Student: A tryptophan, the only one in the target, sits on a helix in this binding site. The target is region 4 of Sigma-70 from Lachnospiraceae: MEAFVEKGNLFLLYSGLLKEKQRQIYEYHILEDMSFTEIGLEMGITRQAAQAVFRKADEKLKFIEENLHLAEKWLSIRRCAEEIQNKARDAEIKALAGEIIHGI

The starting nanobody is: EVQLVESGGGLVQAGGSLRLFCAASGFTVRDASVAWLRQAPGKRREWVALIAWLGLTKYAKSVKDRFTISRDNAKNTVSLQMNSLKPEDTAIYFCAKLDTYGEGLRRSWGQGTQVTVSS

Co-folded model of the target and the binder:
Amino acid sequence: MEAFVEKGNLFLLYSGLLKEKQRQIYEYHILEDMSFTEIGLEMGITRQAAQAVFRKADEKLKFIEENLHLAEKWLSIRRCAEEIQNKARDAEIKALAGEIIHGI
Amino acid sequence: EVQLVESGGGLVQAGGSLRLFCAASGFTVRDASVAWLRQAPGKRREWVALIAWLGLTKYAKSVKDRFTISRDNAKNTVSLQMNSLKPEDTAIYFCAKLDTYGEGLRRSWGQGTQVTVSS
């Protein structure tokens, strides 16, 4: 129940690894707040089929994070960079830490 | 309690620019995923931009390279800079906080701000 399982982050990190239909249904549900009934009408499939595709996409995103840990690692790096920025006295070092914190 | 308030909408000529703001309370924008969505009359709501808590951003193809999502952690706001506006960008724009609790899914919405792009 950590930030690592937050669906928006996993989607942004890994959506390119989903099949096109999976990605579209995931976007509809997560970003556009469509019910599976609405998704089914839009795509010409049943509500149950839309939900099944969403569940498989969601499981795939979780599986990828459980094996790659990119969200977890990025959070750890952000925390370290924040501590460096707080402790450093050198303005150039503080600026470098700031670049890391801002997600480049 | 989570609240989101959009502002900055208005009437603008095609080719012009607007900046929208989403003021957040009840959560910290630094630690959240926030999206901008829009809904034109008679059309389905569509997402336009996402900023995740890691700071990564993603844009819909229709707005890529014209819109920029950003956040101001000190003011606890998320903004959407919209450049090179087209009449098809006319819509009510909403910001939304994306919430998950492992297996749970919740969304919190603002009331929206109208953007009208005249030709």
């Amino acid at each position: 129940m950590e930030a690592f399982v937050e669906k928006g982050n996993l989607f942004l990190l890994y959506s390119g690894l989903l099949k096109e239909k999976q990605r579209q249904i995931y976007e509809y549900h997560i970003l556009e707040d469509m019910s599976f009934t609405e998704i089914g009408l839009e795509m010409g499939i049943t509500r149950q089929a839309a939900q099944a595709v969403f569940r498989k996409a969601d499981e795939k995103l979780k599986f990828i994070e459980e094996n790659l840990h990119l969200a977890e690692k990025w959070l750890s790096i952000r925390r370290c960079a924040e501590e460096i920025q707080n402790k450093a006295r050198d303005a150039e070092i503080k600026a470098l830490a700031g670049e890391i914190i801002h997600g480049i | 309690e989570v609240q989101l308030v959009e502002s900055g909408g208005g009437l603008v000529q095609a080719g012009g620019s607007l900046r929208l703001f989403c003021a957040a309370s009840g959560f910290t924008v630094r630690d959240a995923s926030v999206a901008w969505l829009r809904q034109a009359p008679g059309k389905r709501r569509e997402w336009v931009a996402l900023i995740a808590w890691l700071g990564l951003t993603k844009y819909a193809k229709s707005v890529k390279d014209r819109f920029t999502i950003s956040r101001d952690n000190a003011k606890n706001t998320v903004s959407l800079q919209m450049n090179s506006l087209k009449p098809e960008d006319t819509a009510i724009y909403f910001c939304a906080k994306l919430d998950t609790y492992g297996e749970g899914l919740r969304r919190s919405w603002g009331q929206g701000t109208q953007v009208t792009v005249s030709s």

How do they meet?

Tutor: Every structure and binding effect here is computed rather than measured. With each chain numbered sequentially, that tryptophan is Trp74, and the binder's CDR2 rests Leu54 and Leu56 against it. CDR1 forms salt bridges with target Arg78 and Glu82, while CDR3 reaches target Lys7, His29, Ile30 and Asp33.

Student: How does a mutant with Ala52 to Ser in CDR2 and Arg107 to Phe in CDR3 bind?

Tutor: More weakly than the start, by prediction. Ala52 lies against target Asn9, while Arg107 pairs with target Asp33 and hydrogen-bonds to the backbone of His29 and Ile30. Phenylalanine cannot supply those polar links, but the mutant has no reliable pose, and the two swaps are not separated here.

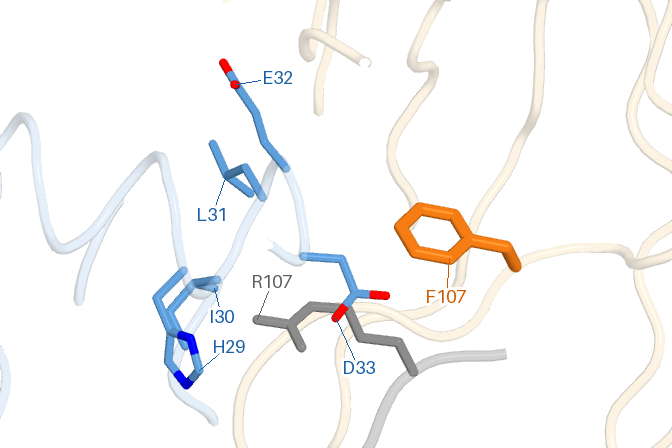
Arg107 to Phe is overlaid on the earlier pose near target His29, Ile30 and Asp33, with the old side chain gray, the new one orange and target residues blue. Throughout, dashed lines are the polar contacts of just the one model drawn; the text follows the consensus of the predictions, so the two can differ.

Student: Does Gly104 to Tyr in CDR3 make the binder stickier?

Tutor: No, it is predicted to be less sticky. Glycine has no lasting target contact, and the mutant cannot be placed with confidence. A large ring may crowd the loop, but the contacts leave the cause open.

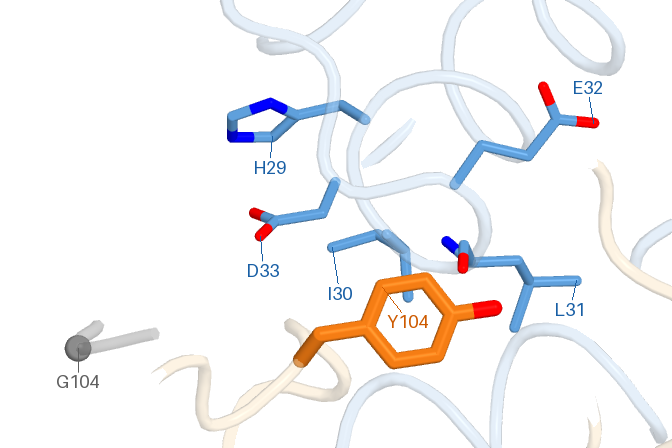
Gly104 to Tyr is overlaid on the earlier pose near target His29 through Asp33.

Student: Is Trp53 to Gln in CDR2 an improvement or a regression?

Tutor: Neither; computed binding is on par, so the start stays. Tryptophan touches target Ala3, Phe4, Glu6, Asn9 and Leu75. Glutamine keeps the Leu75 contact and the backbone hydrogen bonds to target Asn9 and Arg78, and adds a side-chain bond to Asn9. The big ring appears dispensable.

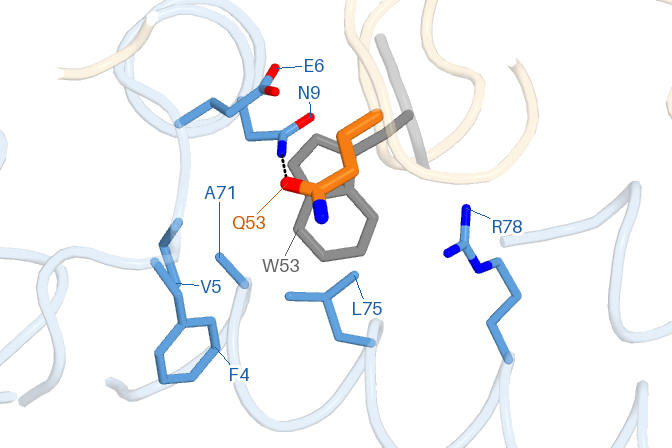
Trp53 to Gln is shown with target Phe4, Asn9, Leu75 and Arg78.

Student: How does Arg107 to Phe bind on its own?

Tutor: Far more weakly than the start, the prediction says. No trustworthy pose emerges, but phenylalanine has neither the charge for target Asp33 nor side-chain donors for the neighboring backbone. That suggests arginine is an anchor.

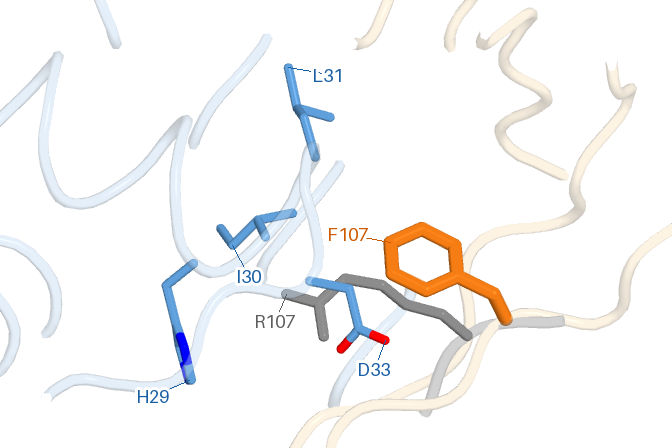
Arg107 to Phe is shown with target His29, Ile30 and Asp33.

Student: Does Leu105 to Ile in CDR3 make it stickier?

Tutor: Yes, it is modelled as stickier and becomes the best design so far. Isoleucine keeps leucine's contacts with target Lys7 and Ile30 but leaves His29. Binder Trp47 gains a backbone hydrogen bond to target Glu32, and binder Lys58 reaches target Leu31. Branching nearer the backbone may help the interface settle.

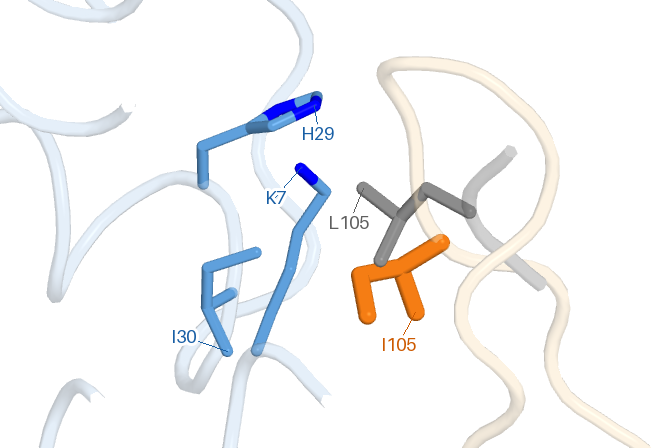
Leu105 to Ile is shown with target Lys7, His29 and Ile30.

Student: On that background, is Lys58 to Gly in CDR2 a step forward or back?

Tutor: A predicted step forward, and it is kept. Lysine lies against target Phe11, Leu12 and Leu31 and forms a salt bridge with Glu27, whereas glycine only grazes Leu12. These lost contacts do not explain the gain.

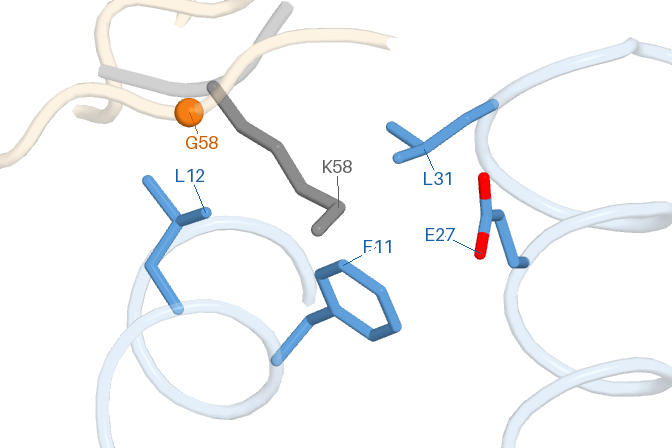
Lys58 to Gly is shown with target Phe11, Leu12, Glu27 and Leu31.

Student: What about Ser33 to Asp in CDR1 together with Ile105 to Leu?

Tutor: That mutant is expected to bind more weakly than the best design so far. Position 33 trades its hydrogen bond to target Glu6 for one to Asn9, while leucine still touches target Lys7 and Ile30. Repulsion from Glu6 could contribute, as could undoing the earlier swap.

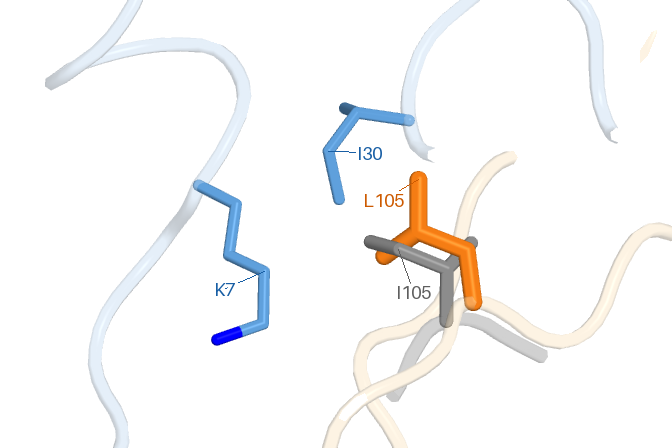
Ile105 to Leu is shown with target Lys7 and Ile30.

Student: Do Leu54 to His and Thr57 to Leu, both in CDR2, make it stickier?

Tutor: No, far less sticky by prediction. Leu54 nestles among target Asn9, Ala71, Trp74 and Leu75. Histidine loses Ala71 and Leu75, and binder Trp53 loses its backbone bond to Asn9. Position 57 merely brushes target Leu12 either way. A polar ring may suit this greasy patch poorly, though neither swap is isolated.

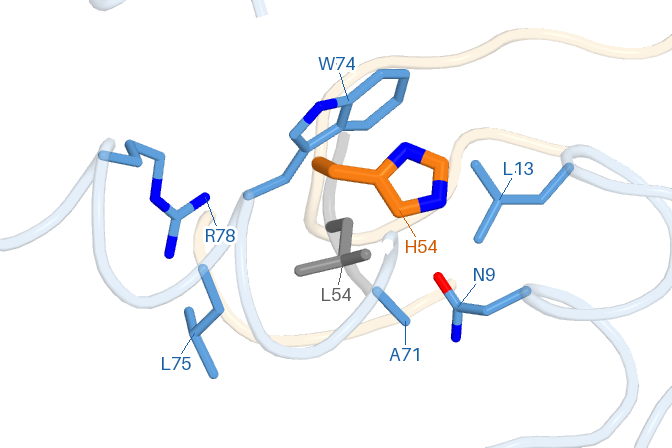
Leu54 to His is shown with target Asn9, Ala71, Trp74 and Leu75.

Student: Is Leu54 to Ile an improvement or a regression?

Tutor: Neither in computed binding, so leucine stays. Isoleucine keeps the backbone bond to target Asn9 and the contact with Trp74, exchanging Ala71 and Leu75 for Leu13. A similarly sized aliphatic group seems to serve equally well.

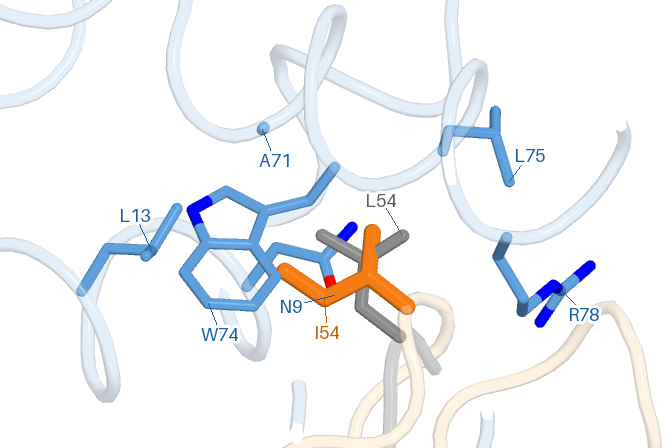
Leu54 to Ile is shown with target Asn9, Leu13 and Trp74.

Student: How does the Ser33 to Asn mutant bind?

Tutor: More weakly than the best design so far, as modelled. Both side chains hydrogen-bond to target Glu6, so the contacts offer no explanation. The larger amide may fit less comfortably.

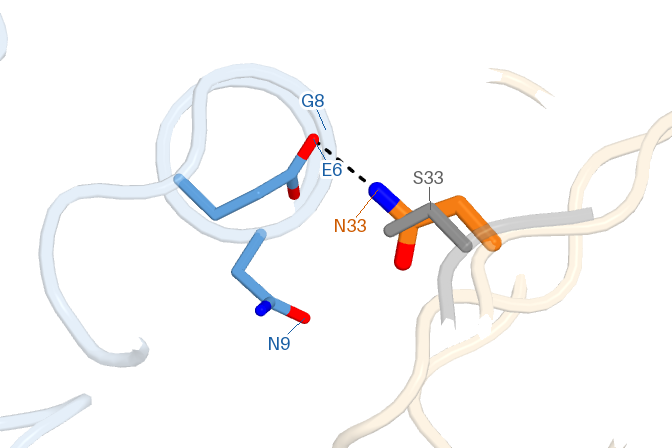
Ser33 to Asn is shown with target Glu6, Gly8 and Asn9.

Student: Does Ser33 to His make it stickier?

Tutor: No, it is predicted to be much less sticky. Histidine touches target Gly8 and gives up the Glu6 bond. Backbone bonds from binder Arg30 to target Arg78 and binder Trp53 to target Asn9 also vanish, suggesting that bulk here unseats both loops.

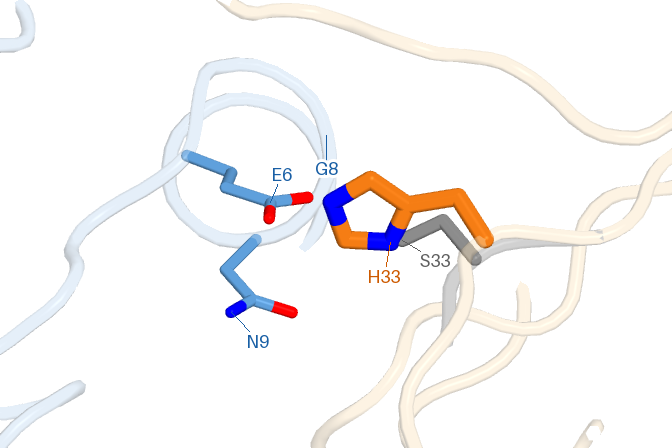
Ser33 to His is shown with target Glu6, Gly8 and Asn9.

Student: Is Leu54 to Tyr a gain or a loss?

Tutor: A loss in predicted binding. Of leucine's target partners, tyrosine retains only Leu75, and the backbone bond to Asn9 goes. New contacts elsewhere, including a salt bridge from binder Arg44 to target Glu42, do not make up the difference. The ring is probably too large for this spot.

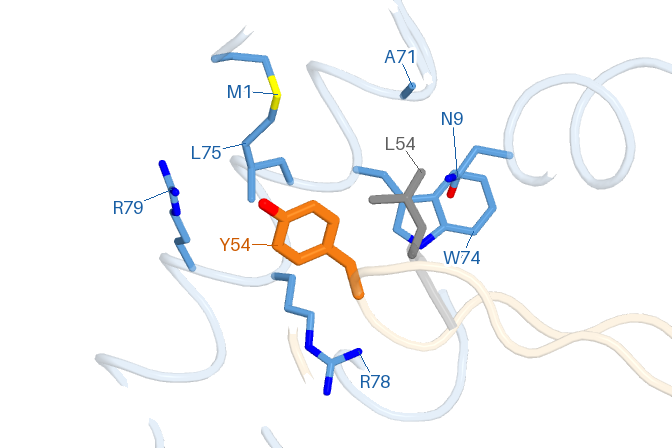
Leu54 to Tyr is shown with target Asn9, Ala71, Trp74 and Leu75.

Student: How does it bind with Leu50 to Pro in CDR2 and Leu98 to Ser in CDR3?

Tutor: Far more weakly, by computation. Proline keeps the contact with target Leu12 and adds Leu31, while serine loses Leu98's faint contacts with target Glu6, Ile30 and Leu31. Binder Trp47, Thr100 and Ile105 lose interactions too. Proline might distort the backbone, or serine might leave CDR3 less supported.

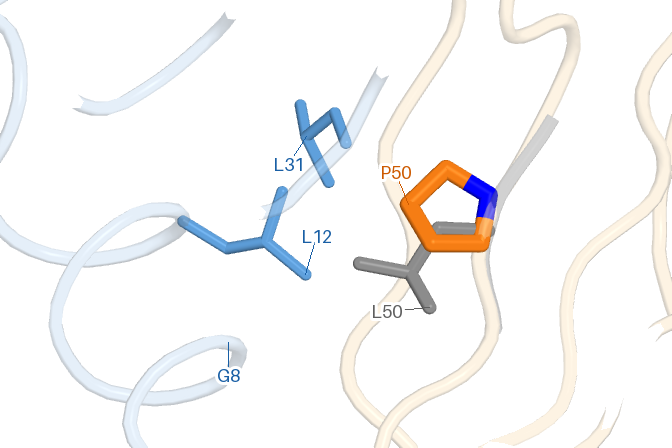
Leu50 to Pro is shown with target Gly8, Leu12 and Leu31.

Student: Do Trp53 to Ser and Gly104 to Thr make it stickier?

Tutor: Yes, it is predicted to be stickier, and both swaps join the best design so far. Serine sheds tryptophan's packing but keeps the backbone bonds to target Asn9 and Arg78, adding a side-chain bond to Asn9. Gly104 skims target Lys7, while threonine has no persistent partner. Elsewhere, binder Arg44 gains a salt bridge to target Glu42, and binder Glu103 loses one to target Arg55. Glutamine at 53 also bonds to Asn9 without a gain, so that bond alone is an unlikely explanation, and neither swap can take sole credit.

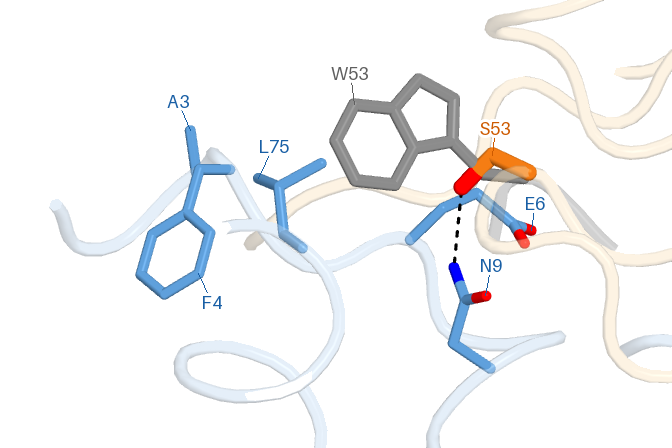
Trp53 to Ser is shown with target Ala3, Phe4, Asn9 and Leu75.

Student: Is Arg30 to Thr in CDR1 an improvement or a regression?

Tutor: A regression in modelled binding. Arginine forms a salt bridge with target Glu82 and a backbone bond to Arg78. Threonine holds neither, and binder Asp31 loses its bridge to Arg78. This network apparently outweighs the cost of two arginines lying close together.

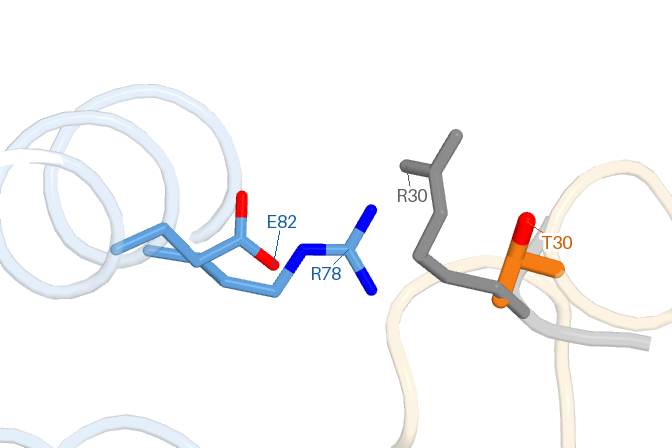
Arg30 to Thr is shown with target Arg78 and Glu82.

Student: How does Thr100 to Leu in CDR3 bind?

Tutor: It is expected to bind about as well as the best design so far, so threonine stays. Leucine loses the side-chain hydrogen bonds to target Glu6 and Lys7, but rests against both and keeps the backbone-to-backbone bond with Lys7. Packing may offset the lost polar contacts.

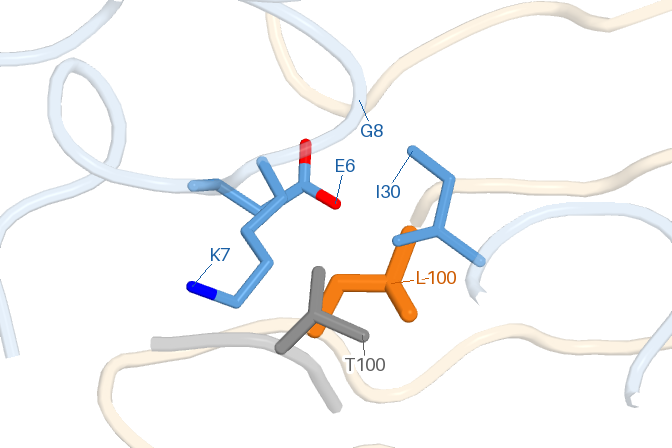
Thr100 to Leu is shown with target Glu6, Lys7 and Ile30.

Student: Which design comes out best overall?

Tutor: The one carrying Trp53 to Ser, Lys58 to Gly, Gly104 to Thr and Leu105 to Ile. It is predicted to bind far better than the start, with a confidently modelled interface: EVQLVESGGGLVQAGGSLRLFCAASGFTVRDASVAWLRQAPGKRREWVALIASLGLTGYAKSVKDRFTISRDNAKNTVSLQMNSLKPEDTAIYFCAKLDTYGETIRRSWGQGTQVTVSS

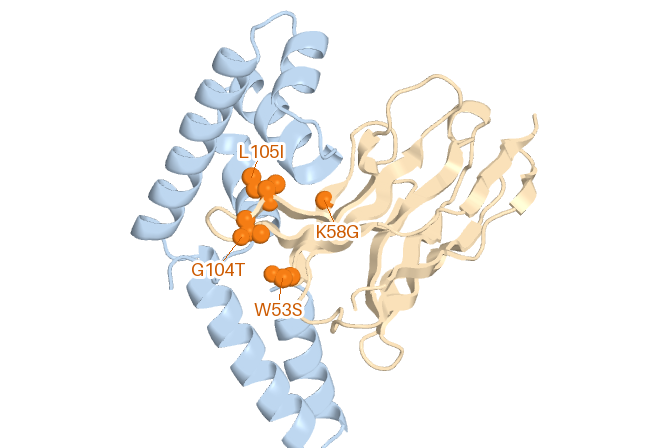
The final complex shows the target in pale blue and the binder in pale orange, with side chains that differ from the start as orange spheres.

Student: So what does this target want from a binder?

Tutor: The predictions favor charged anchors: binder Arg107 against target Asp33 and the nearby backbone, and binder Arg30 and Asp31 against target Glu82 and Arg78. They favor aliphatic side chains on the greasy patches, with leucine or isoleucine at 54 beside target Trp74, and isoleucine at 105 beside target Ile30. Position 33 does best with a small serine bonding to target Glu6. Positions 53 and 100 tolerate quite different side chains while their backbone bonds persist, and 58 does better as glycine than lysine.

They disfavor rings at 54, anything larger than serine among the residues tried at 33, tyrosine at 104, proline at 50 combined with serine at 98, and giving up either anchoring arginine.